Mutations in a minibinder against an Actinomycetes DUF4873 domain-containing protein

Target, a DUF4873 domain-containing protein from Actinomycetes (possibly one domain of it): MDRHDEHSAHEEHPEDDGYTGSATLVIGEQEIDVRVTLRGHFQPIDGYYRWYGRIDADPVVSEAVGGRKTKATLRTPGAEAEGELSDPDPWDRYRIMGTSRPPFVVQTTLDHADI

Starting design, a 66-residue minibinder: SSRERVRILSRFIIKNAQKIETIVERFLNGEDSYWELGYYVDNIEEAVADMLKAMEEVVEAERAAQ

Predicted starting complex, target first:
Amino acid sequence: MDRHDEHSAHEEHPEDDGYTGSATLVIGEQEIDVRVTLRGHFQPIDGYYRWYGRIDADPVVSEAVGGRKTKATLRTPGAEAEGELSDPDPWDRYRIMGTSRPPFVVQTTLDHADI
Amino acid sequence: SSRERVRILSRFIIKNAQKIETIVERFLNGEDSYWELGYYVDNIEEAVADMLKAMEEVVEAERAAQ
Repeated sequence: MDRHDEHSAHEEHPEDDGYTGSATLVIGEQEIDVRVTLRGHFQPIDGYYRWYGRIDADPVVSEAVGGRKTKATLRTPGAEAEGELSDPDPWDRYRIMGTSRPPFVVQTTLDHADI
Repeated sequence: SSRERVRILSRFIIKNAQKIETIVERFLNGEDSYWELGYYVDNIEEAVADMLKAMEEVVEAERAAQ
């Protein structure tokens, strides 16, 4: 045994900011249990943290949104934030996007900034 | 119909490819934008698979009508 460190050649970095899993989508007074795939990125030039992703196909979401741009709150186990639903795809999955705080925990470097 | 589904998926592929082109241009202009790429690549991959399936259904329907 020569090392305990396995720095294999695998790339794993681009998705460290994000969340995949269960969430609650809040549209007005309606709460909908959904599954989401979210990513986020800090844009240094304009200073905004941008996040967006996909809400898995759900007939309740499609009924509530009706294909229109719709403000909603997305709540995950670690955080919640307002975003905008838009762009249903041919599988009836909605895109959600927002700026500033994301609806998920952001790692490491931001621990210092949270103080 | 399967014929209309083929058209819808073809248009969706074009829409996502245009997003990819924008991401590529931003990347080449020095922005850290390539992390967004996977969303649109995945959309294209899924749409191509479904479009091919829908095209097979069109061929089968036309063969059955002969």

The site on the target spanned a loop and a neighbouring stretch of strands. The loop carried P90 and W91, whose rings offered a largely nonpolar surface among the charged D87, D89 and R93. The strands presented H41, Y52, R54 and R95.

In the starting design, helix 1 of the binder lay against the target loop through R5, I8, L9 and F12. Binder W35, in the loop before helix 2, rested on target H41 and Y52. Helix 2 faced the strands with its E36, Y39, Y40 and N43, then reached the target loop with its E46 and D50.

All structures and changes in binding described here were computed, and none was measured experimentally. Each trial was made on the baseline, meaning the best design up to that point, and was compared with it. A mutation was carried forward only if it improved on the baseline.

1. E36A left computed binding about level. The glutamate, at the start of binder helix 2, had rested against target Y52, whereas alanine made no consistent contact with the target. Next door, binder W35 picked up a contact with target Q43. Either the glutamate had contributed little or the new contact made up for its loss. The starting design remained the baseline.

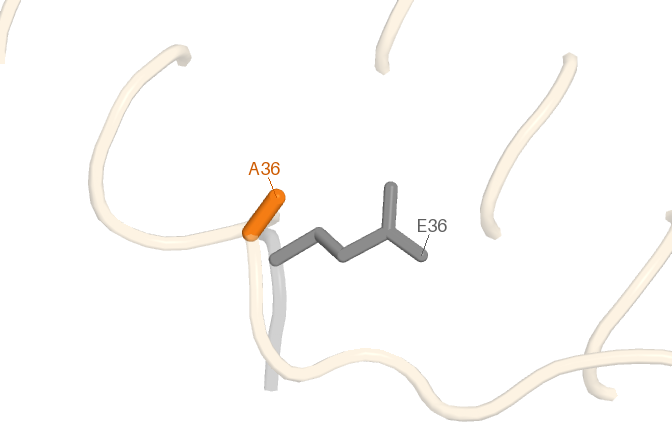
E36A is shown with the old binder laid onto the new pose, the old side chain gray and the new one orange; target residues, blue in close-ups, are too distant to be drawn here. Throughout, dashed lines are the polar contacts of just the one model drawn; the discussion ignores those that don't recur across predictions.

2. N43Y sent computed binding sharply down. In the baseline, this helix 2 asparagine formed a hydrogen bond with target R54, but the tyrosine variant could not be placed on the target with confidence. A compact amide can accept a hydrogen bond from arginine at close range, and a bulky ring probably could not fit the same space. N43 was retained.

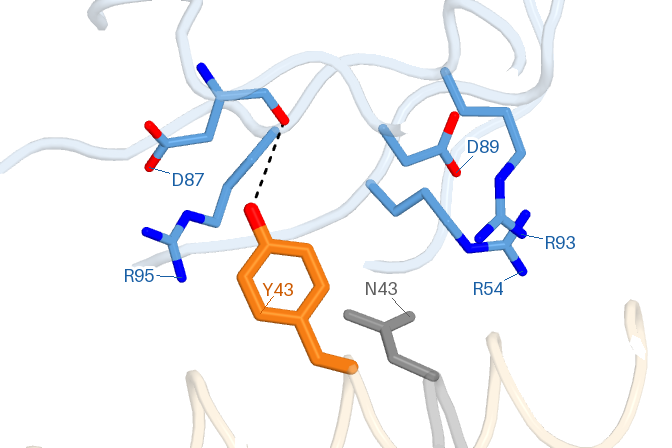
N43Y is shown with target R54, D87, D89, R93 and R95.

3. With F12R, computed binding fell steeply. The phenylalanine on binder helix 1 had lain across target D89, P90 and W91, and no reliable complex was predicted once it was replaced. Arginine could in principle pair with target D89, but that possibility apparently did not compensate for losing a flat, nonpolar ring against proline and tryptophan. The mutation was dropped.

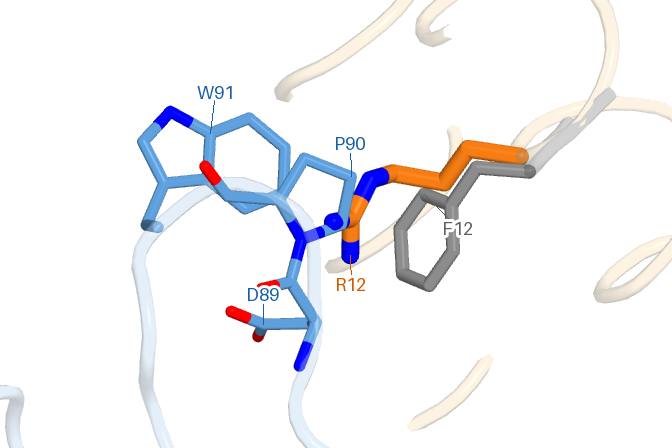
F12R is shown beside target D89, P90 and W91, with the variant laid onto the earlier design's pose.

4. E36L raised computed binding. Leucine kept the glutamate's contact with target Y52 and also reached target M97, while binder W35 gained contacts with target Q43 and W51. A branched hydrocarbon plausibly suited an aromatic ring and a methionine better than a carboxylate did. Alanine had also removed the charge and brought in the contact with target Q43, without benefit, so the gain more likely came from the added nonpolar packing. E36L became the baseline.

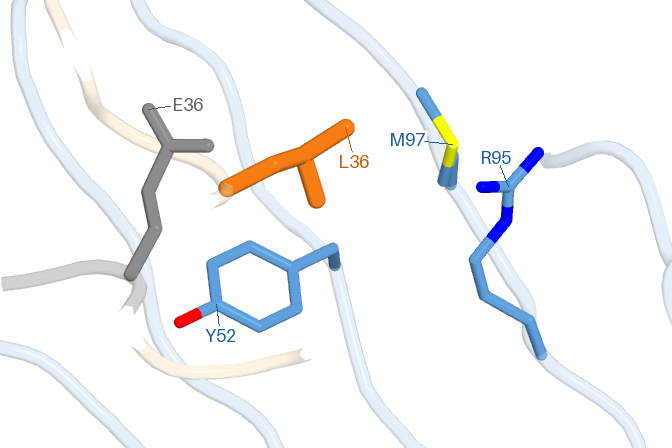
E36L is shown with target Y52, R95 and M97.

5. Y39Q brought a large drop in computed binding. The tyrosine, one turn along helix 2 from binder L36, had sat against target Y52 and R95. With glutamine, the binder's position became uncertain. Glutamine can form hydrogen bonds but lacks the reach and broad face of tyrosine, either of which may have mattered here. The baseline stayed at E36L.

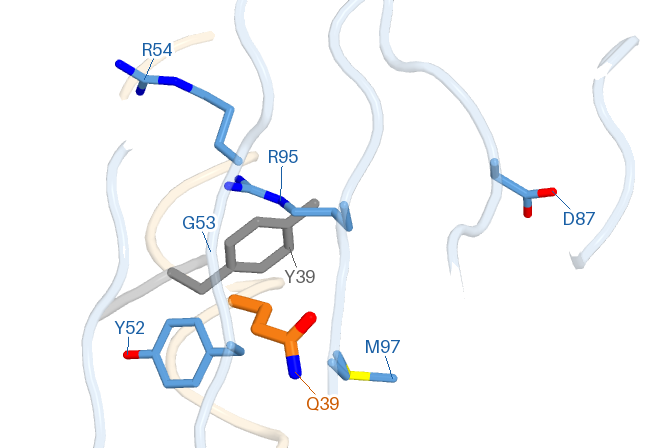
Y39Q is shown among target Y52, G53, R54, D87, R95 and M97.

6. R5W moved computed binding up. The arginine, near the start of binder helix 1, had touched target P90 and formed a hydrogen bond to its backbone. Tryptophan gave up that bond but lay against both P90 and W91 of the target, and binder W35 lost its contact with target W51. Covering more of the loop's nonpolar surface with a large ring seemed to outweigh these losses, perhaps because an exposed hydrogen bond has to compete with water. The baseline became R5W+E36L.

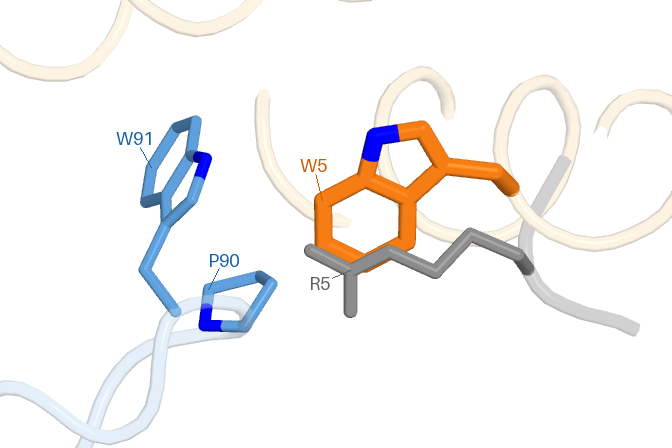
R5W is shown next to target P90 and W91.

7. After F12S, computed binding was far below the baseline. Where binder F12 had covered target D89, P90 and W91, the serine variant yielded no dependable arrangement of the two chains. A small polar side chain would leave much of that surface bare, and the tryptophan now at binder position 5 evidently could not stand in for the missing ring. F12 stayed.

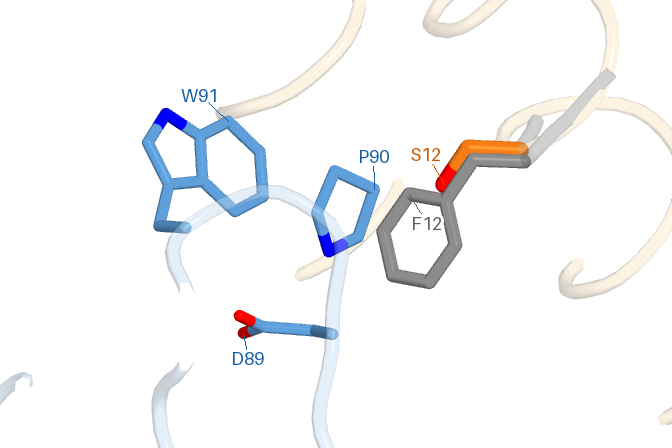
F12S is shown with target D89, P90 and W91, the variant superimposed on the earlier design's pose.

8. D50M lowered computed binding by a wide margin. The helix 2 aspartate had both leaned on target W91 and hydrogen-bonded to it, whereas methionine kept only the packing. Binder F12 also lost contact with target W91, and binder Y39 lost one it had by then made with target R54, although binder Y34 gained one with target I45. The carboxylate probably accepted a bond from the indole NH and helped seat the binder around that ring, which extra hydrophobic surface could not replace. The mutation was not kept.

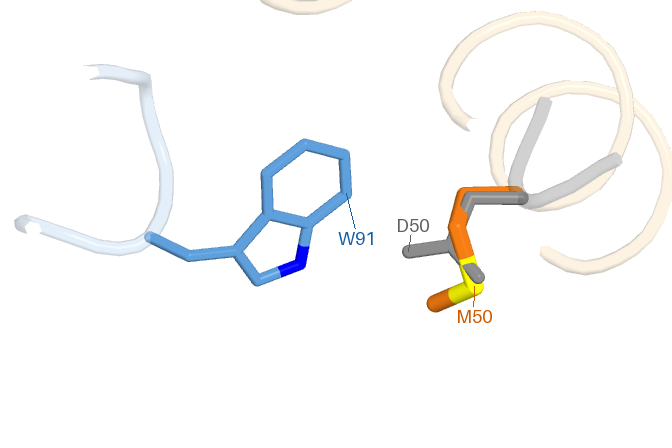
D50M is shown with target W91.

9. Y39F cut computed binding severely. Binder Y39 had been in contact with target Y52, R54 and R95, and removing just its hydroxyl left the binder without a well-defined placement. Taken with Y39Q, this suggested that neither a polar group nor a ring was sufficient alone. The baseline showed no hydrogen bond for that hydroxyl, however, so the contacts did not explain the size of the loss. The tyrosine was retained.

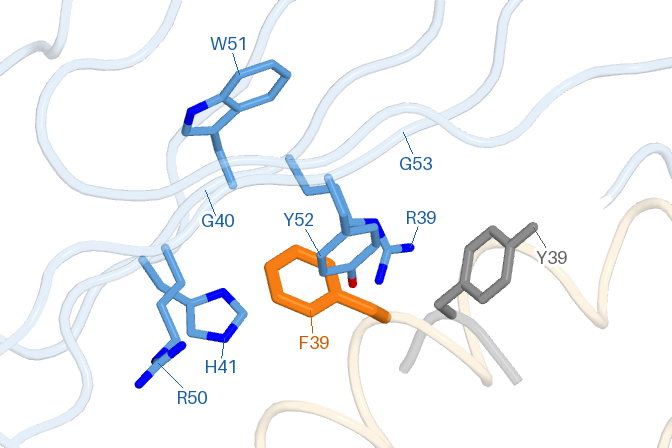
Y39F is shown with the variant laid onto the earlier design's pose, near target residues including H41, R50, W51 and Y52.

10. For F12M, computed binding went down a long way. The contacts of binder F12 with target D89, P90 and W91 gave way to an unreliable prediction of the complex. Methionine is nonpolar and fairly large, so hydrophobicity alone did not appear to satisfy this position. The rigid aromatic face, which stacks well on proline, was the more likely requirement. The baseline did not change.

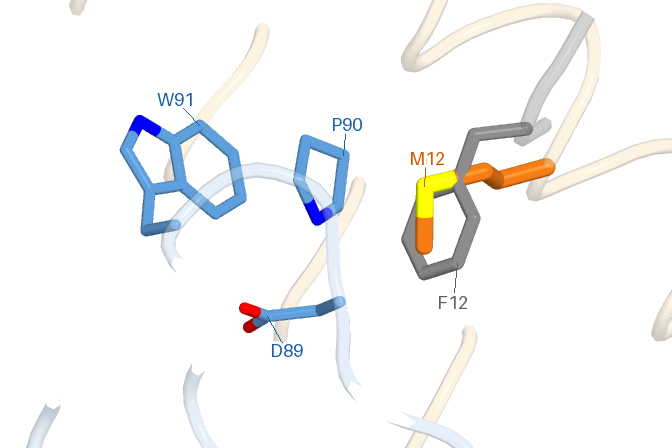
F12M is shown alongside target D89, P90 and W91.

11. L9M made no appreciable difference to computed binding. Methionine at this helix 1 position met target P90 and W91 just as leucine had, and a new contact between binder D32 and target Q43 brought no evident benefit. The two side chains are similar in bulk and both sit comfortably in helices, which may be why they were interchangeable here. The baseline kept L9.

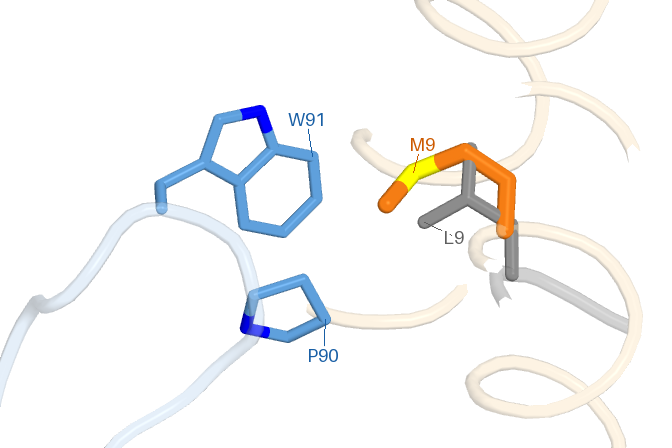
L9M is shown with target P90 and W91.

12. A47G caused a steep fall in computed binding. The alanine on binder helix 2 had only grazed target W91, yet the glycine variant had no convincing bound position. So slight a contact hardly accounted for the result. Glycine may have loosened the helix between binder N43 and D50, both of which hydrogen-bonded to the target, or the methyl group may have filled a small but useful space. A47 was left in place.

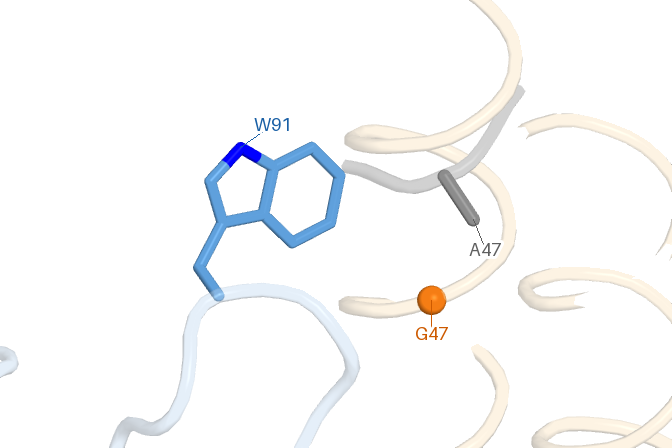
A47G is shown beside target W91.

13. With E46K, computed binding went up. The helix 2 glutamate had rested on target W91 and formed a salt bridge with target R93. Lysine lost the salt bridge and instead packed against both residues. Its long aliphatic stem may have suited the tryptophan ring, and its charge may have complemented the acidic D87 and D89 of the same target loop, though no contact with either was seen. The contacts alone did not explain why a positive charge did better beside an arginine. The baseline became R5W+E36L+E46K.

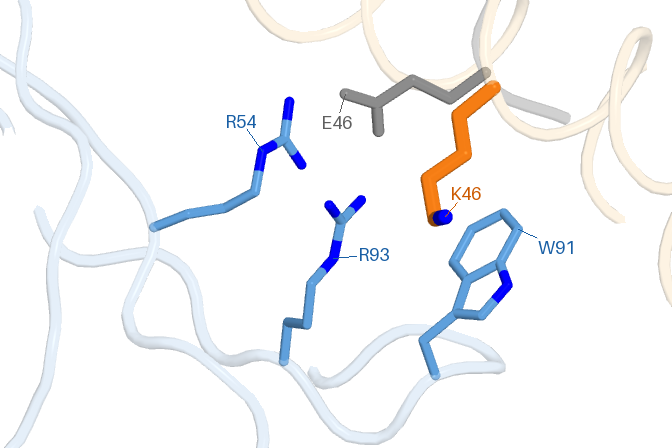
E46K is shown with target R54, W91 and R93.

14. D32S drove computed binding far down. This aspartate, in the loop between the binder's helices, had made only marginal contact with target I45, but the serine variant could not be positioned reliably. The interface contacts offered no explanation. One possibility was that aspartate helped shape the loop that presented binder W35 and led into helix 2. The mutation was discarded.

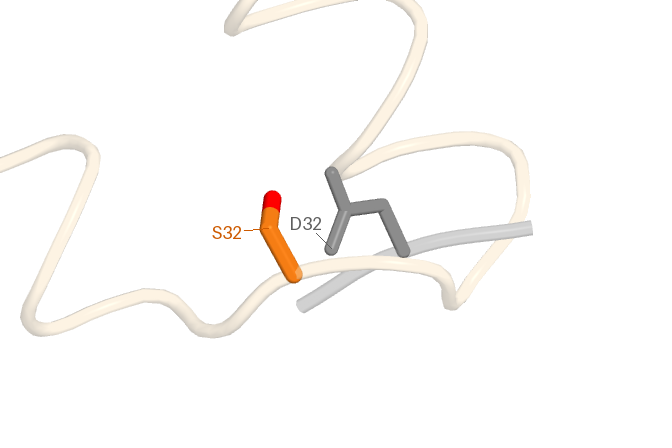
D32S is shown with the variant laid onto the earlier design's pose and no target residue near enough to be drawn.

15. F12N reduced computed binding heavily. The baseline's packing of binder F12 over target D89, P90 and W91 was replaced by no trustworthy complex. Asparagine is short and polar, and like arginine, serine and methionine it has no aromatic ring, which strengthened the inference that the ring was what this position needed. The baseline stood.

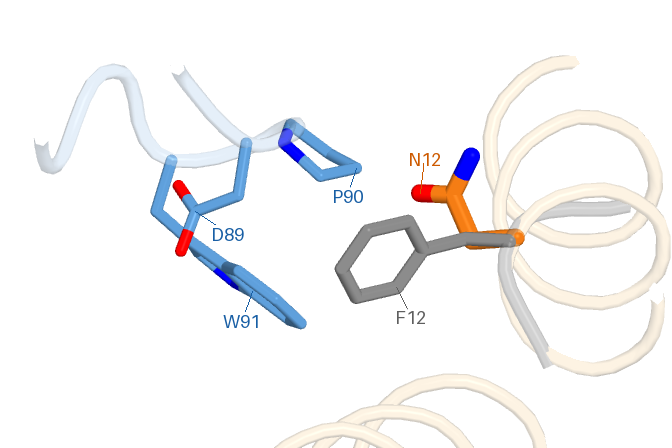
F12N is shown near target D89, P90 and W91, with the variant placed on the earlier design's pose.

16. Y40W produced a large decline in computed binding. The tyrosine on binder helix 2 had made a hydrogen bond with target R95, and with tryptophan the binding mode was left in doubt. A tyrosine hydroxyl can accept a hydrogen bond from arginine, whereas the indole NH is a donor. Loss of that pairing, the wider ring or both could have been responsible. Y40 was kept.

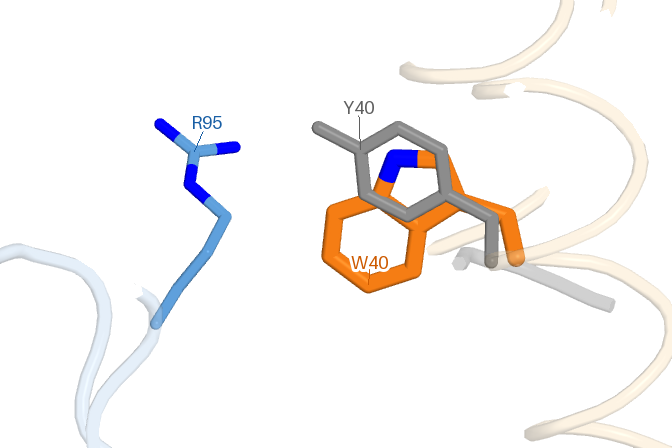
Y40W is shown with target R95, the variant overlaid on the earlier design's pose.

17. L9P took computed binding down drastically. Binder L9 had nestled against target P90 and W91, and the proline variant found no clear seat on the target. Proline lacks the backbone NH that a helix relies on, so it probably distorted helix 1 between binder W5 and F12 as well as shortening the side chain. That reading agreed with the tolerance for methionine, which does neither. The mutation was not carried forward.

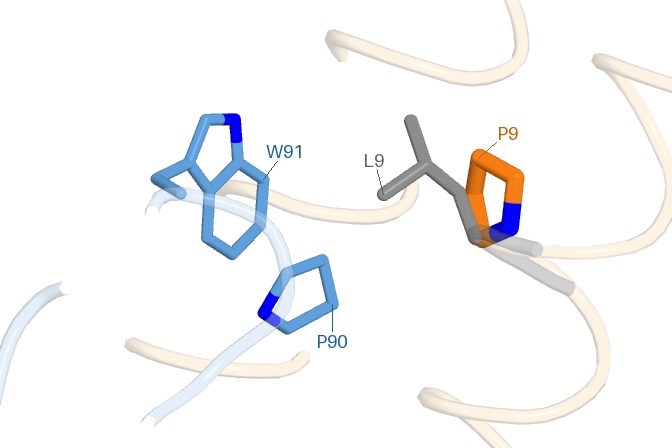
L9P is shown by target P90 and W91, with the variant laid onto the earlier design's pose.

The best design overall was R5W+E36L+E46K. Its computed binding was far above that of the starting design, and its interface was predicted with confidence.

Final design: SSREWVRILSRFIIKNAQKIETIVERFLNGEDSYWLLGYYVDNIEKAVADMLKAMEEVVEAERAAQ

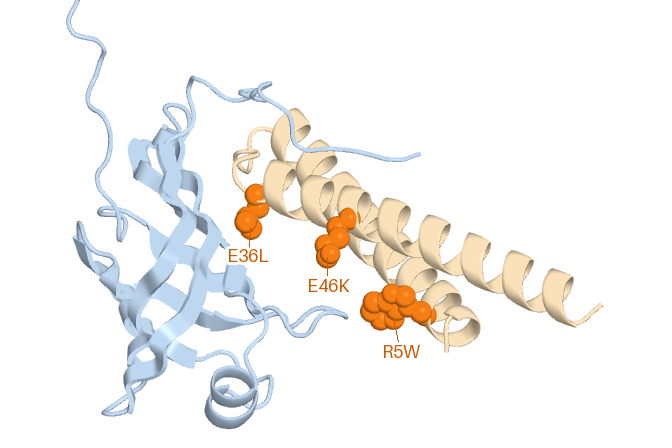
The whole final complex is shown with the target pale blue, the binder pale orange and the side chains changed by R5W+E36L+E46K as orange spheres.

At the target loop, the predictions favored a binder that surrounded P90 and W91 with nonpolar surface. Binder helix 1 supplied this through W5, I8, L9 and F12. Tryptophan did better than arginine at position 5, leucine and methionine served equally at 9, and nothing tried could replace phenylalanine at 12. From helix 2, binder K46, A47 and D50 also converged on target W91. Here the preferences were lysine over glutamate at 46, despite the lost salt bridge, alanine over glycine at 47, and a hydrogen-bonding aspartate over methionine at 50.

On the target strands, the predictions favored hydrophobic packing around Y52 and M97 together with specific polar partners for the arginines. Leucine at binder position 36 did better than glutamate, which alanine had only matched. Binder W35 ended up against target Q43, R50, W51, Y52 and M97, although it, like binder I8, was never varied. The binder did best with tyrosine at 39, which in the final complex lay on target Y52, R54 and R95 and made a backbone hydrogen bond to R54. It likewise did best with its own Y40 and N43, which hydrogen-bonded to target R95 and R54 respectively.

The changes to avoid, as judged by predicted binding, were removing the ring at binder position 12, removing the ring or hydroxyl at 39, and exchanging the hydrogen-bonding residues at 40, 43 or 50 for bulkier, more hydrophobic ones. Proline at 9, glycine at 47 and serine in place of the binder's loop residue D32 were also strongly disfavored, which suggested that the shape of the helices and their connecting loop had to be preserved even where direct contact with the target was slight.